Side-chain replacements in a nanobody directed at an exonuclease domain

The target was an exonuclease domain-containing protein from a bony vertebrate (Euteleostomi), possibly one domain of a longer chain. The site lay along a helix near its C-terminus and on adjacent loops and a strand.

Target sequence: MILRILAGKVVVGHAIYNDFKALKYFHPKELTRDTSKIPLLNRRGGFPENVAISLKRLVKELLHKDIQVGKSGHSSVEDARATMELYKVVEAEWEQHLLLNPEQE

Starting binder, a 124-residue nanobody: QVKLEESGGGLVQAGGSLRLSCAASERLRNVTKMAWFRQAPGAEREFVAVIYEKGDIAYYADSVKGRFTISRDNAKVTVYLQMNNLKREDTAVYFCAVKASENPRNPKRKKLYWGQGTQVTVSS

Predicted structure:
Amino acid sequence: MILRILAGKVVVGHAIYNDFKALKYFHPKELTRDTSKIPLLNRRGGFPENVAISLKRLVKELLHKDIQVGKSGHSSVEDARATMELYKVVEAEWEQHLLLNPEQE
Amino acid sequence: QVKLEESGGGLVQAGGSLRLSCAASERLRNVTKMAWFRQAPGAEREFVAVIYEKGDIAYYADSVKGRFTISRDNAKVTVYLQMNNLKREDTAVYFCAVKASENPRNPKRKKLYWGQGTQVTVSS
């Protein structure tokens, strides 16, 4: 069921490799948008481009929001929504980048 | 050699609409992405929109979002751009681009093919 739901979909997530590994699932790289691995997001936040930065820190710098606040810890819905908002900051530029660059195995 | 041919450009008043089409001269295989770019005189080429092979996933430049709609016909290897509510700033040569296999025997090797462009002029 999960494989059918995700087939052909662009999936946006933060450090999503870990989630896919836990599910024993592989999603095509061309359809994956991992906000922990997009150098443009790091640059816009003033972070080193080659370092994985936490979702909380990226959201703070780029969206001016605090997430994962208080005693309850993390909410997966809050995190998913913040990740989608974060991606939209660079969406047009990053999608253009992916279109223009060769993809070979 | 594959050639892409745009059509549907022309002169239109601000607030008007045009529909661009782009078709390949030969059948392309393993088409993954189809896109539109534009270039105003003296400016750099600018991304407009991209649509993925299934037709369900499209991305737009902020400047055209809500006004332009990209669509495709996989059977004809044809991409369309519906341009509504046109503004003077939309005046440019519009180019289609298609990412597809260069050789059917080598489906993992993709190339981006470009059209020659079609002029869109929006008058006030």
């Amino acid at each position: 069921m999960i494989l059918r739901i995700l087939a052909g979909k662009v999936v946006v997530g933060h450090a999503i490799y870990n989630d896919f590994k836990a599910l024993k699932y592989f999603h095509p790289k061309e359809l994956t948008r991992d906000t922990s691995k997009i150098p443009l997001l790091n640059r816009r936040g003033g972070f080193p481009e080659n370092v994985a930065i936490s979702l909380k820190r990226l959201v703070k710098e780029l969206l001016h929001k605090d997430i994962q606040v208080g005693k309850s810890g993390h909410s997966s819905v809050e995190d998913a929504r913040a990740t989608m908002e974060l991606y939209k900051v660079v969406e047009a530029e990053w999608e253009q980048h992916l279109l223009l660059n060769p993809e070979q195995e | 050699q594959v050639k892409l041919e745009e059509s549907g450009g022309g002169l239109v008043q601000a607030g008007g609409s045009l529909r661009l089409s782009c078709a390949a001269s030969e059948r392309l295989r393993n088409v993954t992405k189809m896109a539109w770019f534009r270039q105003a005189p003296g400016a750099e080429r600018e991304f407009v929109a991209v649509i993925y092979e299934k037709g369900d996933i499209a991305y737009y430049a902020d400047s055209v979002k809500g006004r332009f709609t990209i669509s495709r016909d996989n059977a004809k290897v044809t991409v369309y751009l519906q341009m509504n509510n046109l503004k003077r700033e939309d005046t440019a040569v519009y180019f289609c681009a298609v990412k597809a296999s260069e050789n059917p025997r080598n489906p993992k090797r993709k190339k981006l093919y470009w059209g020659q462009g079609t002029q869109v002029t929006v008058s006030s």

Residues were numbered sequentially along each chain, not by an antibody scheme. All structures and outcomes came from computational prediction, and none from experiment.

In the starting model, the binder's framework residues Phe37, Phe47 and Trp114 together covered the target's Gln96, Leu99 and Leu100, while framework Lys65 formed a salt bridge with target Glu91. All three binding loops, CDR1 to CDR3, added contacts.

1. When glycine 55 to alanine was applied to the binder's CDR2, predicted binding stayed flat. Neither residue held a steady contact with the target, and although binder Lys99 now touched target Glu103, the starting design was retained.

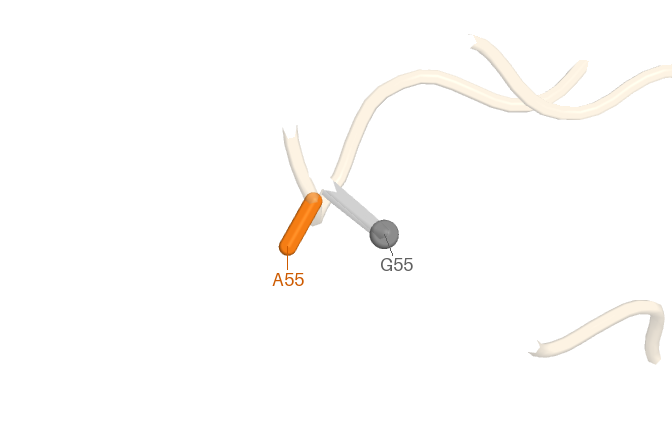
Glycine 55 to alanine, with no target residue near enough to draw; close-ups show old side chains in gray, new ones in orange and target residues in blue. Here and below, any dashes link polar atoms that lie close in one sampled model; the description keeps to bonds found in a majority of the models.

2. Computationally, the binder carrying lysine 33 to isoleucine, alanine 35 to leucine and isoleucine 57 to glutamate bound far less favorably than the best design so far. In CDR1, Lys33 had rested on target Leu99 and Ala35 had grazed it, while Ile57 in CDR2 had covered target Lys9 and Val10. No reliable pose emerged, so crowding around Leu99 was only one possible cause.

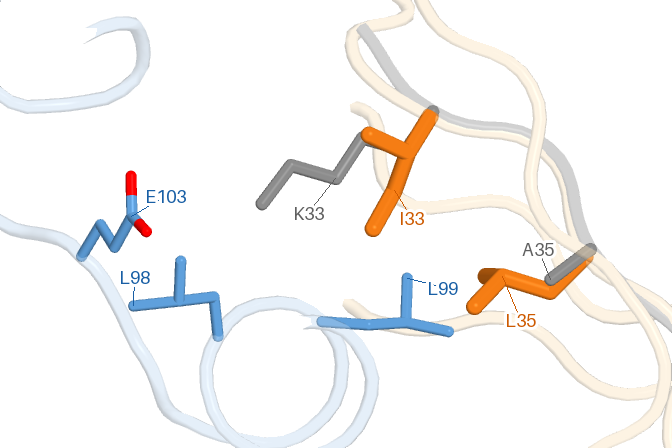
Lysine 33 to isoleucine and alanine 35 to leucine, overlaid on the earlier pose, with target Leu98, Leu99 and Glu103.

3. The tyrosine 52 to lysine mutant was predicted to lose much of its affinity. This CDR2 tyrosine had lain against target Leu31 and hydrogen-bonded to target Arg33 and Glu95. The mutant could not be placed confidently, perhaps because a positive charge was ill suited to a spot between a leucine and an arginine.

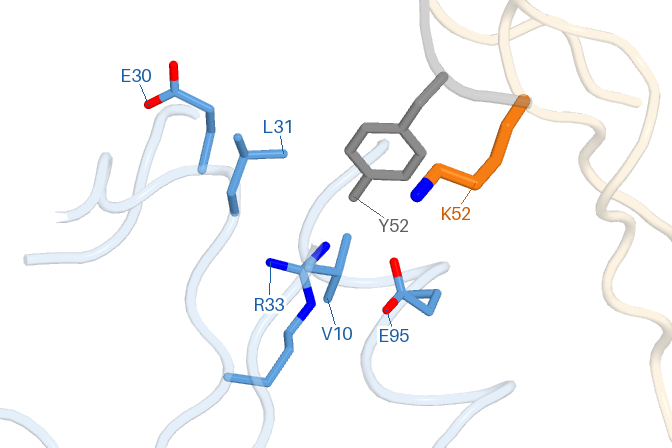
Tyrosine 52 to lysine, with target Val10, Glu30, Leu31, Arg33 and Glu95.

4. With alanine 35 to leucine, tyrosine 52 to phenylalanine and leucine 112 to aspartate, predicted binding fell steeply and the pose became uncertain. Phenylalanine lacked the hydrogen-bonding hydroxyl, position 35 was again enlarged, and aspartate put a charge where CDR3 had met target Leu99 and Leu100. These effects could not be separated.

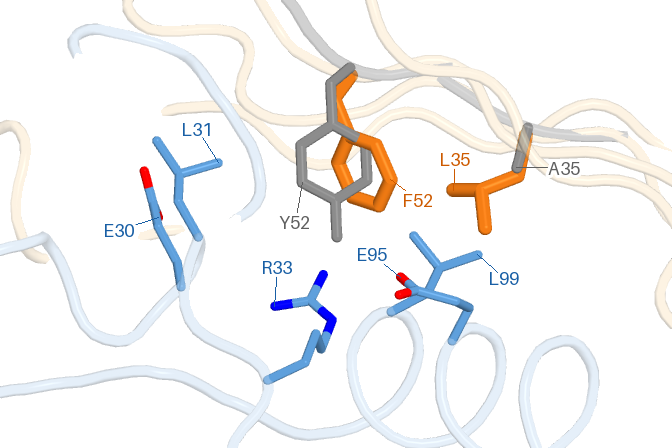
Tyrosine 52 to phenylalanine and alanine 35 to leucine, overlaid on the earlier pose, with target Leu31, Arg33, Glu95 and Leu99.

5. The binder carrying lysine 33 to glutamine, isoleucine 57 to valine and lysine 108 to arginine was computed to bind comparably to the best design so far. Glutamine still rested on target Leu99, suggesting that this contact needed no charge. The shorter valine kept target Val10 but not Lys9, and Arg108 in CDR3 merely brushed target Glu103.

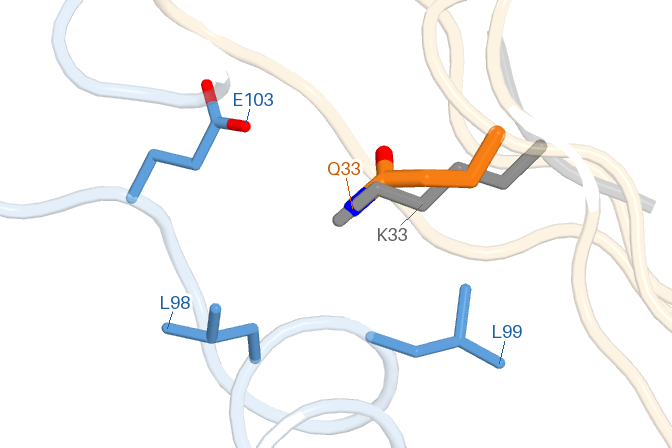
Lysine 33 to glutamine, with target Leu98, Leu99 and Glu103.

6. The tyrosine 59 to phenylalanine mutant was predicted to keep the affinity of the best design so far. The CDR2 ring stayed against target Glu91 and Glu95 and also reached Val10, so the hydroxyl appeared dispensable.

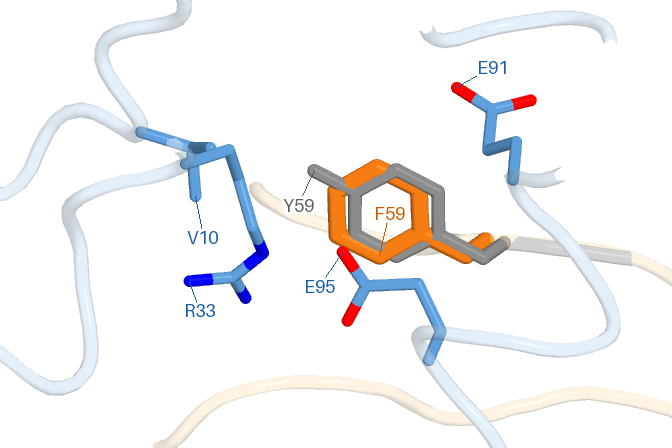
Tyrosine 59 to phenylalanine, with target Val10, Arg33, Glu91 and Glu95.

7. When lysine 33 to histidine, lysine 108 to glycine and leucine 112 to valine were applied, predicted binding went down. Lys108 had made no steady contact, whereas the other two positions had both touched target Leu99. Disturbing that leucine from two sides may have mattered, but no dependable pose was available to show it.

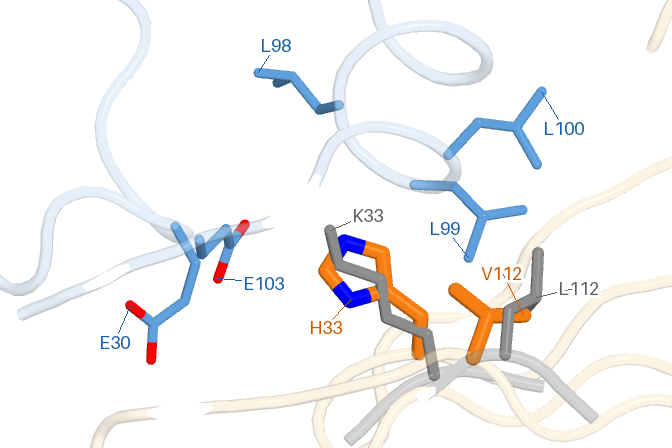
Lysine 33 to histidine and leucine 112 to valine, with target Leu98, Leu99 and Leu100.

8. Computationally, the binder carrying tyrosine 59 to histidine, lysine 108 to threonine and arginine 109 to proline bound far worse, with no trustworthy pose. Only Tyr59 had been in steady contact, against target Glu91 and Glu95. A smaller, more polar ring might have covered them poorly, or proline might have distorted CDR3.

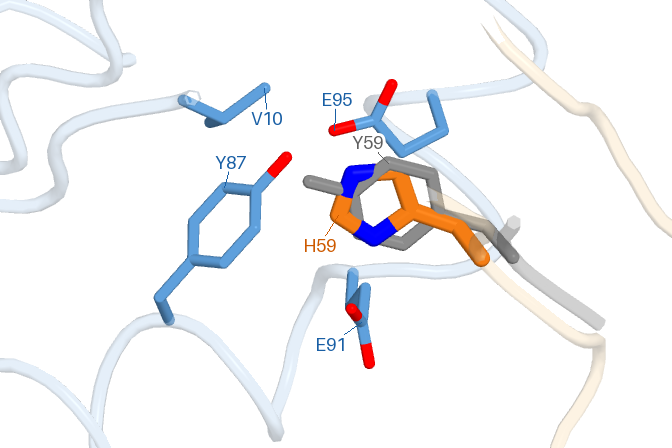
Tyrosine 59 to histidine, with target Val10, Tyr87, Glu91 and Glu95.

9. The mutant with asparagine 30 to glycine, lysine 33 to glutamine and lysine 108 to glycine was predicted to have about the same affinity. Position 30 in CDR1 stayed clear of the target, Gln33 again met target Leu99, and Gly108 only skimmed target Glu103. The starting design remained the best so far.

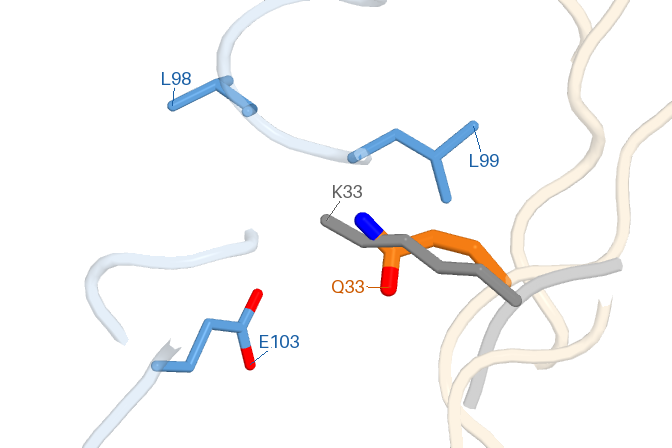
Lysine 33 to glutamine, with target Leu98, Leu99 and Glu103.

10. With glutamate 53 to tryptophan, tyrosine 59 to phenylalanine and leucine 112 to valine, predicted binding went up, and all three were carried forward. Position 53 in CDR2 made no steady contact before or after, Phe59 stayed on target Glu91 and Glu95, and Val112 kept target Leu100 but gave up Leu99. The contacts did not explain the gain, although Phe59 alone had been neutral.

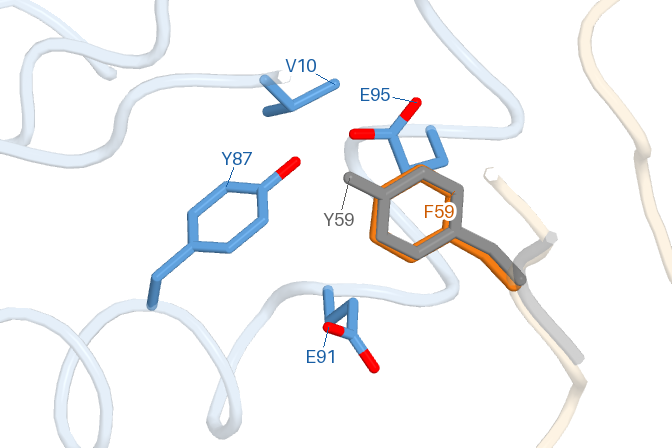
Tyrosine 59 to phenylalanine, with target Val10, Tyr87, Glu91 and Glu95.

11. The binder carrying threonine 32 to aspartate, phenylalanine 59 to isoleucine and valine 112 to lysine was computed to bind far less well than mutant 10, and its placement was unresolved. Thr32 in CDR1 had made no steady contact. Losing the flat ring over target Glu91 and Glu95, or bringing a charge to target Leu100, were plausible causes.

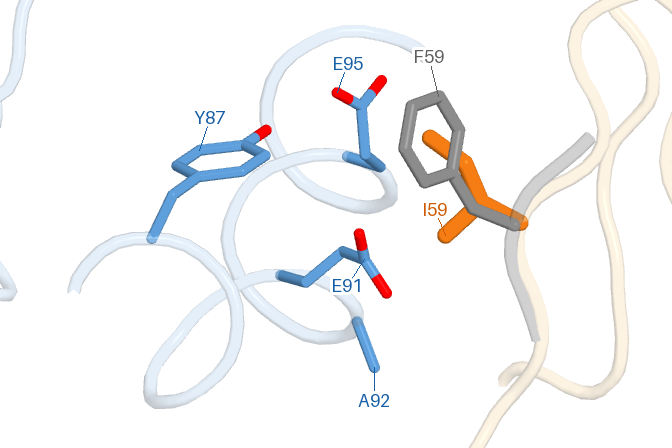
Phenylalanine 59 to isoleucine, overlaid on the earlier pose, with target Tyr87, Glu91, Ala92 and Glu95.

12. The mutant with lysine 33 to glutamine, tyrosine 52 to valine and glycine 55 to alanine was predicted to gain affinity and became the best design so far. Gln33 stayed on target Leu99, Val52 exchanged the tyrosine's hydrogen bonds for glancing contacts, and Ala55 reached target Lys9. Binder Thr32 now met target Glu30, binder Lys54 formed a salt bridge with it, and Val112 reached target Pro102, while a few contacts with target Leu99 and Val10 lapsed. The smaller residue at 52 may have let the loops settle differently, but no mutant isolated it.

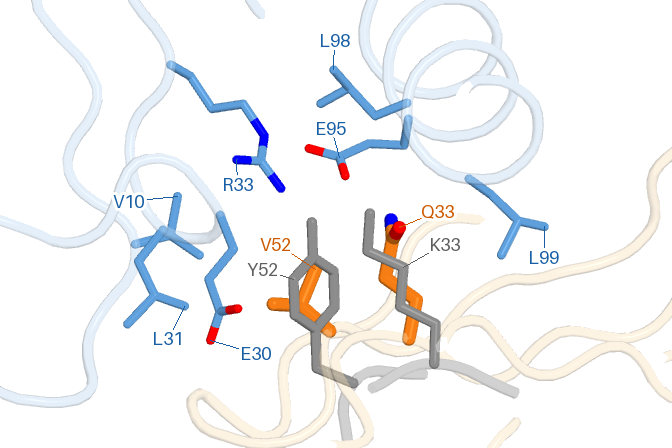
Tyrosine 52 to valine and lysine 33 to glutamine, with target Val10, Glu30, Leu31, Arg33, Glu95 and Leu99.

13. When isoleucine 57 to proline, phenylalanine 59 to isoleucine and lysine 111 to arginine were applied, predicted binding dropped sharply, leaving no credible pose. Ile57 had only grazed target Val10, and Lys111 in CDR3 target Pro102. The ring at 59 was again missing, although proline could equally have disrupted the CDR2 backbone.

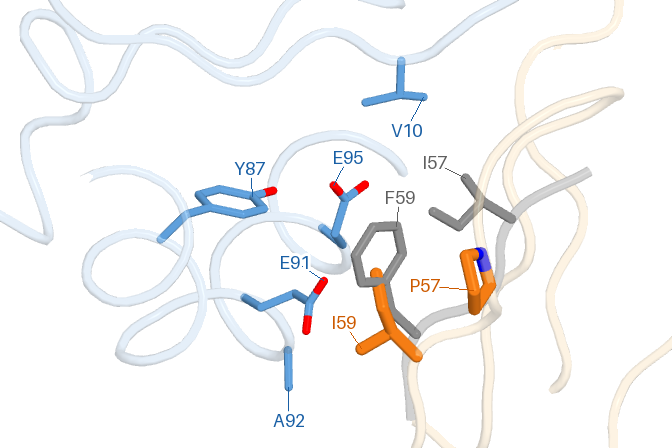
Phenylalanine 59 to isoleucine and isoleucine 57 to proline, with target Val10, Tyr87, Glu91 and Glu95.

14. Computationally, the binder carrying methionine 34 to leucine bound comparably to mutant 12, which was retained. Neither CDR1 side chain steadily touched the target. Binder Gln33 gained a hydrogen bond to the backbone of target Glu95, and Lys54 met target Leu31, without evident benefit.

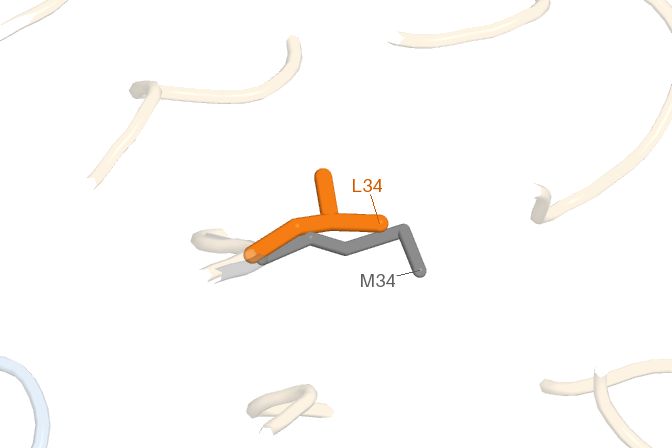
Methionine 34 to leucine, with no target residue near enough to draw.

15. The mutant with alanine 35 to isoleucine, lysine 99 to valine and lysine 111 to phenylalanine was predicted to lose a great deal of affinity, and no pose was convincing. Binder Lys99 in CDR3 had hydrogen-bonded to the backbone of target Leu98, lain against Leu99 and Pro102, and paired with Glu105. A valine side chain could supply neither polar interaction, though added bulk at 35 or 111 might also have contributed.

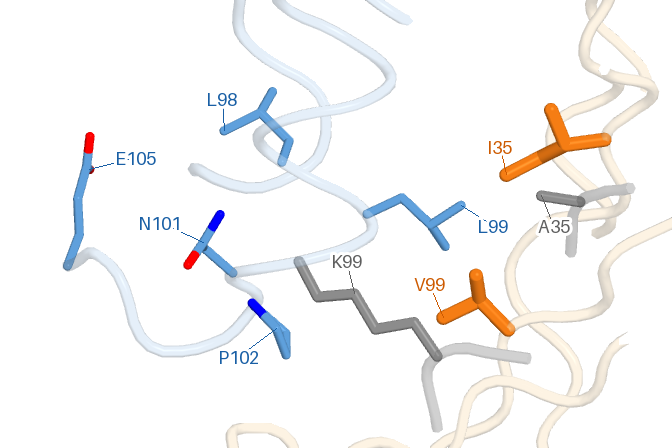
Lysine 99 to valine and alanine 35 to isoleucine, with target Leu98, Leu99, Pro102 and Glu105.

16. With isoleucine 57 to arginine alone, predicted binding rose, and the replacement was kept. Isoleucine had scarcely reached target Val10, whereas arginine lay against it, presumably through its long aliphatic stem. Its charge might have suited the nearby target Glu91, but no salt bridge was seen.

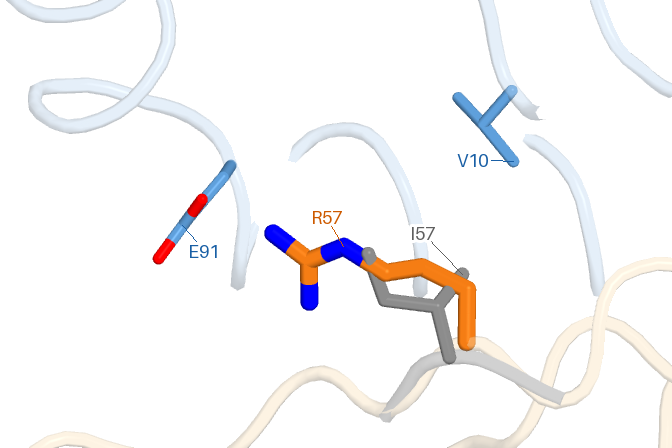
Isoleucine 57 to arginine, with target Val10 and Glu91.

17. The binder carrying alanine 55 to serine, phenylalanine 59 to tyrosine and arginine 109 to asparagine was computed to bind less favorably than the best design so far. Ser55 still touched target Lys9, Tyr59 added a hydrogen bond to target Glu95, and position 109 still lacked steady contact. The contacts therefore did not account for the loss.

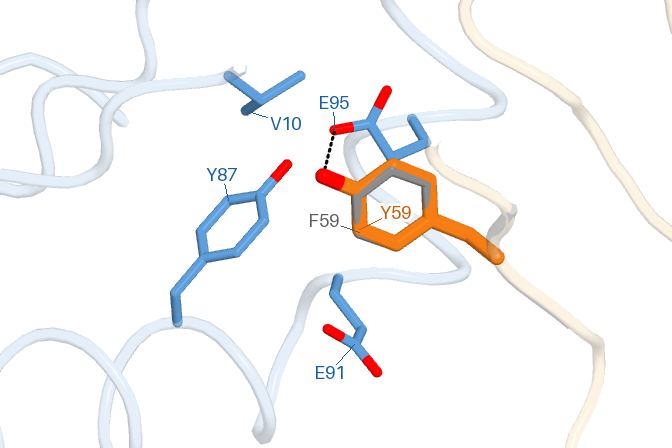
Phenylalanine 59 to tyrosine, with target Val10, Tyr87, Glu91 and Glu95.

Mutant 16 was the best overall, combining Gln33, Val52, Trp53, Ala55, Arg57, Phe59 and Val112. It was predicted to bind far better than the starting design, with moderate confidence in the modelled interface.

Final sequence: QVKLEESGGGLVQAGGSLRLSCAASERLRNVTQMAWFRQAPGAEREFVAVIVWKADRAFYADSVKGRFTISRDNAKVTVYLQMNNLKREDTAVYFCAVKASENPRNPKRKKVYWGQGTQVTVSS

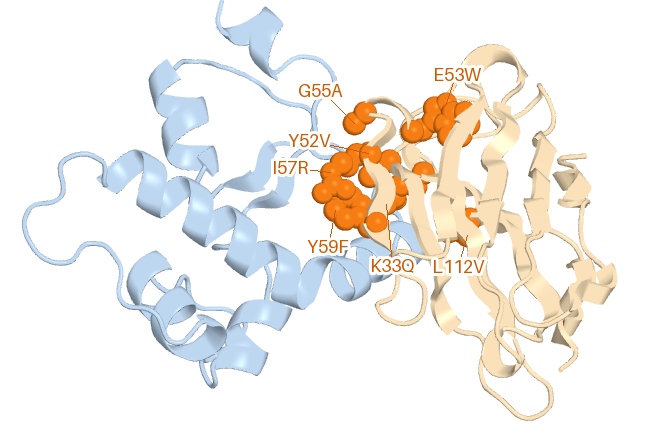
The final complex, with the target in pale blue, the binder in pale orange and side chains differing from the start as orange spheres.

The predictions favored nonpolar cover for the target's Gln96, Leu99, Leu100 and Pro102, supplied by binder Phe37, Phe47, Trp114 (none of them varied) and Val112. Lysine or glutamine at binder position 33 suited target Leu99, and binder Lys99 anchored the backbone of Leu98. Target Glu91 and Glu95 were best served by a six-membered aromatic ring at 59, with binder Lys65 pairing with Glu91. At the target's loops, the favored arrangement placed Val52 and Arg57 on Val10, Ala55 on Lys9, and Thr32 and Lys54 at Glu30.

The clearest thing to avoid was lysine at binder position 52. Bulk at 35, charge at 112, histidine or isoleucine at 59, proline at 57 or 109 and loss of binder Lys99 also accompanied large predicted losses, although each was tried only alongside other replacements.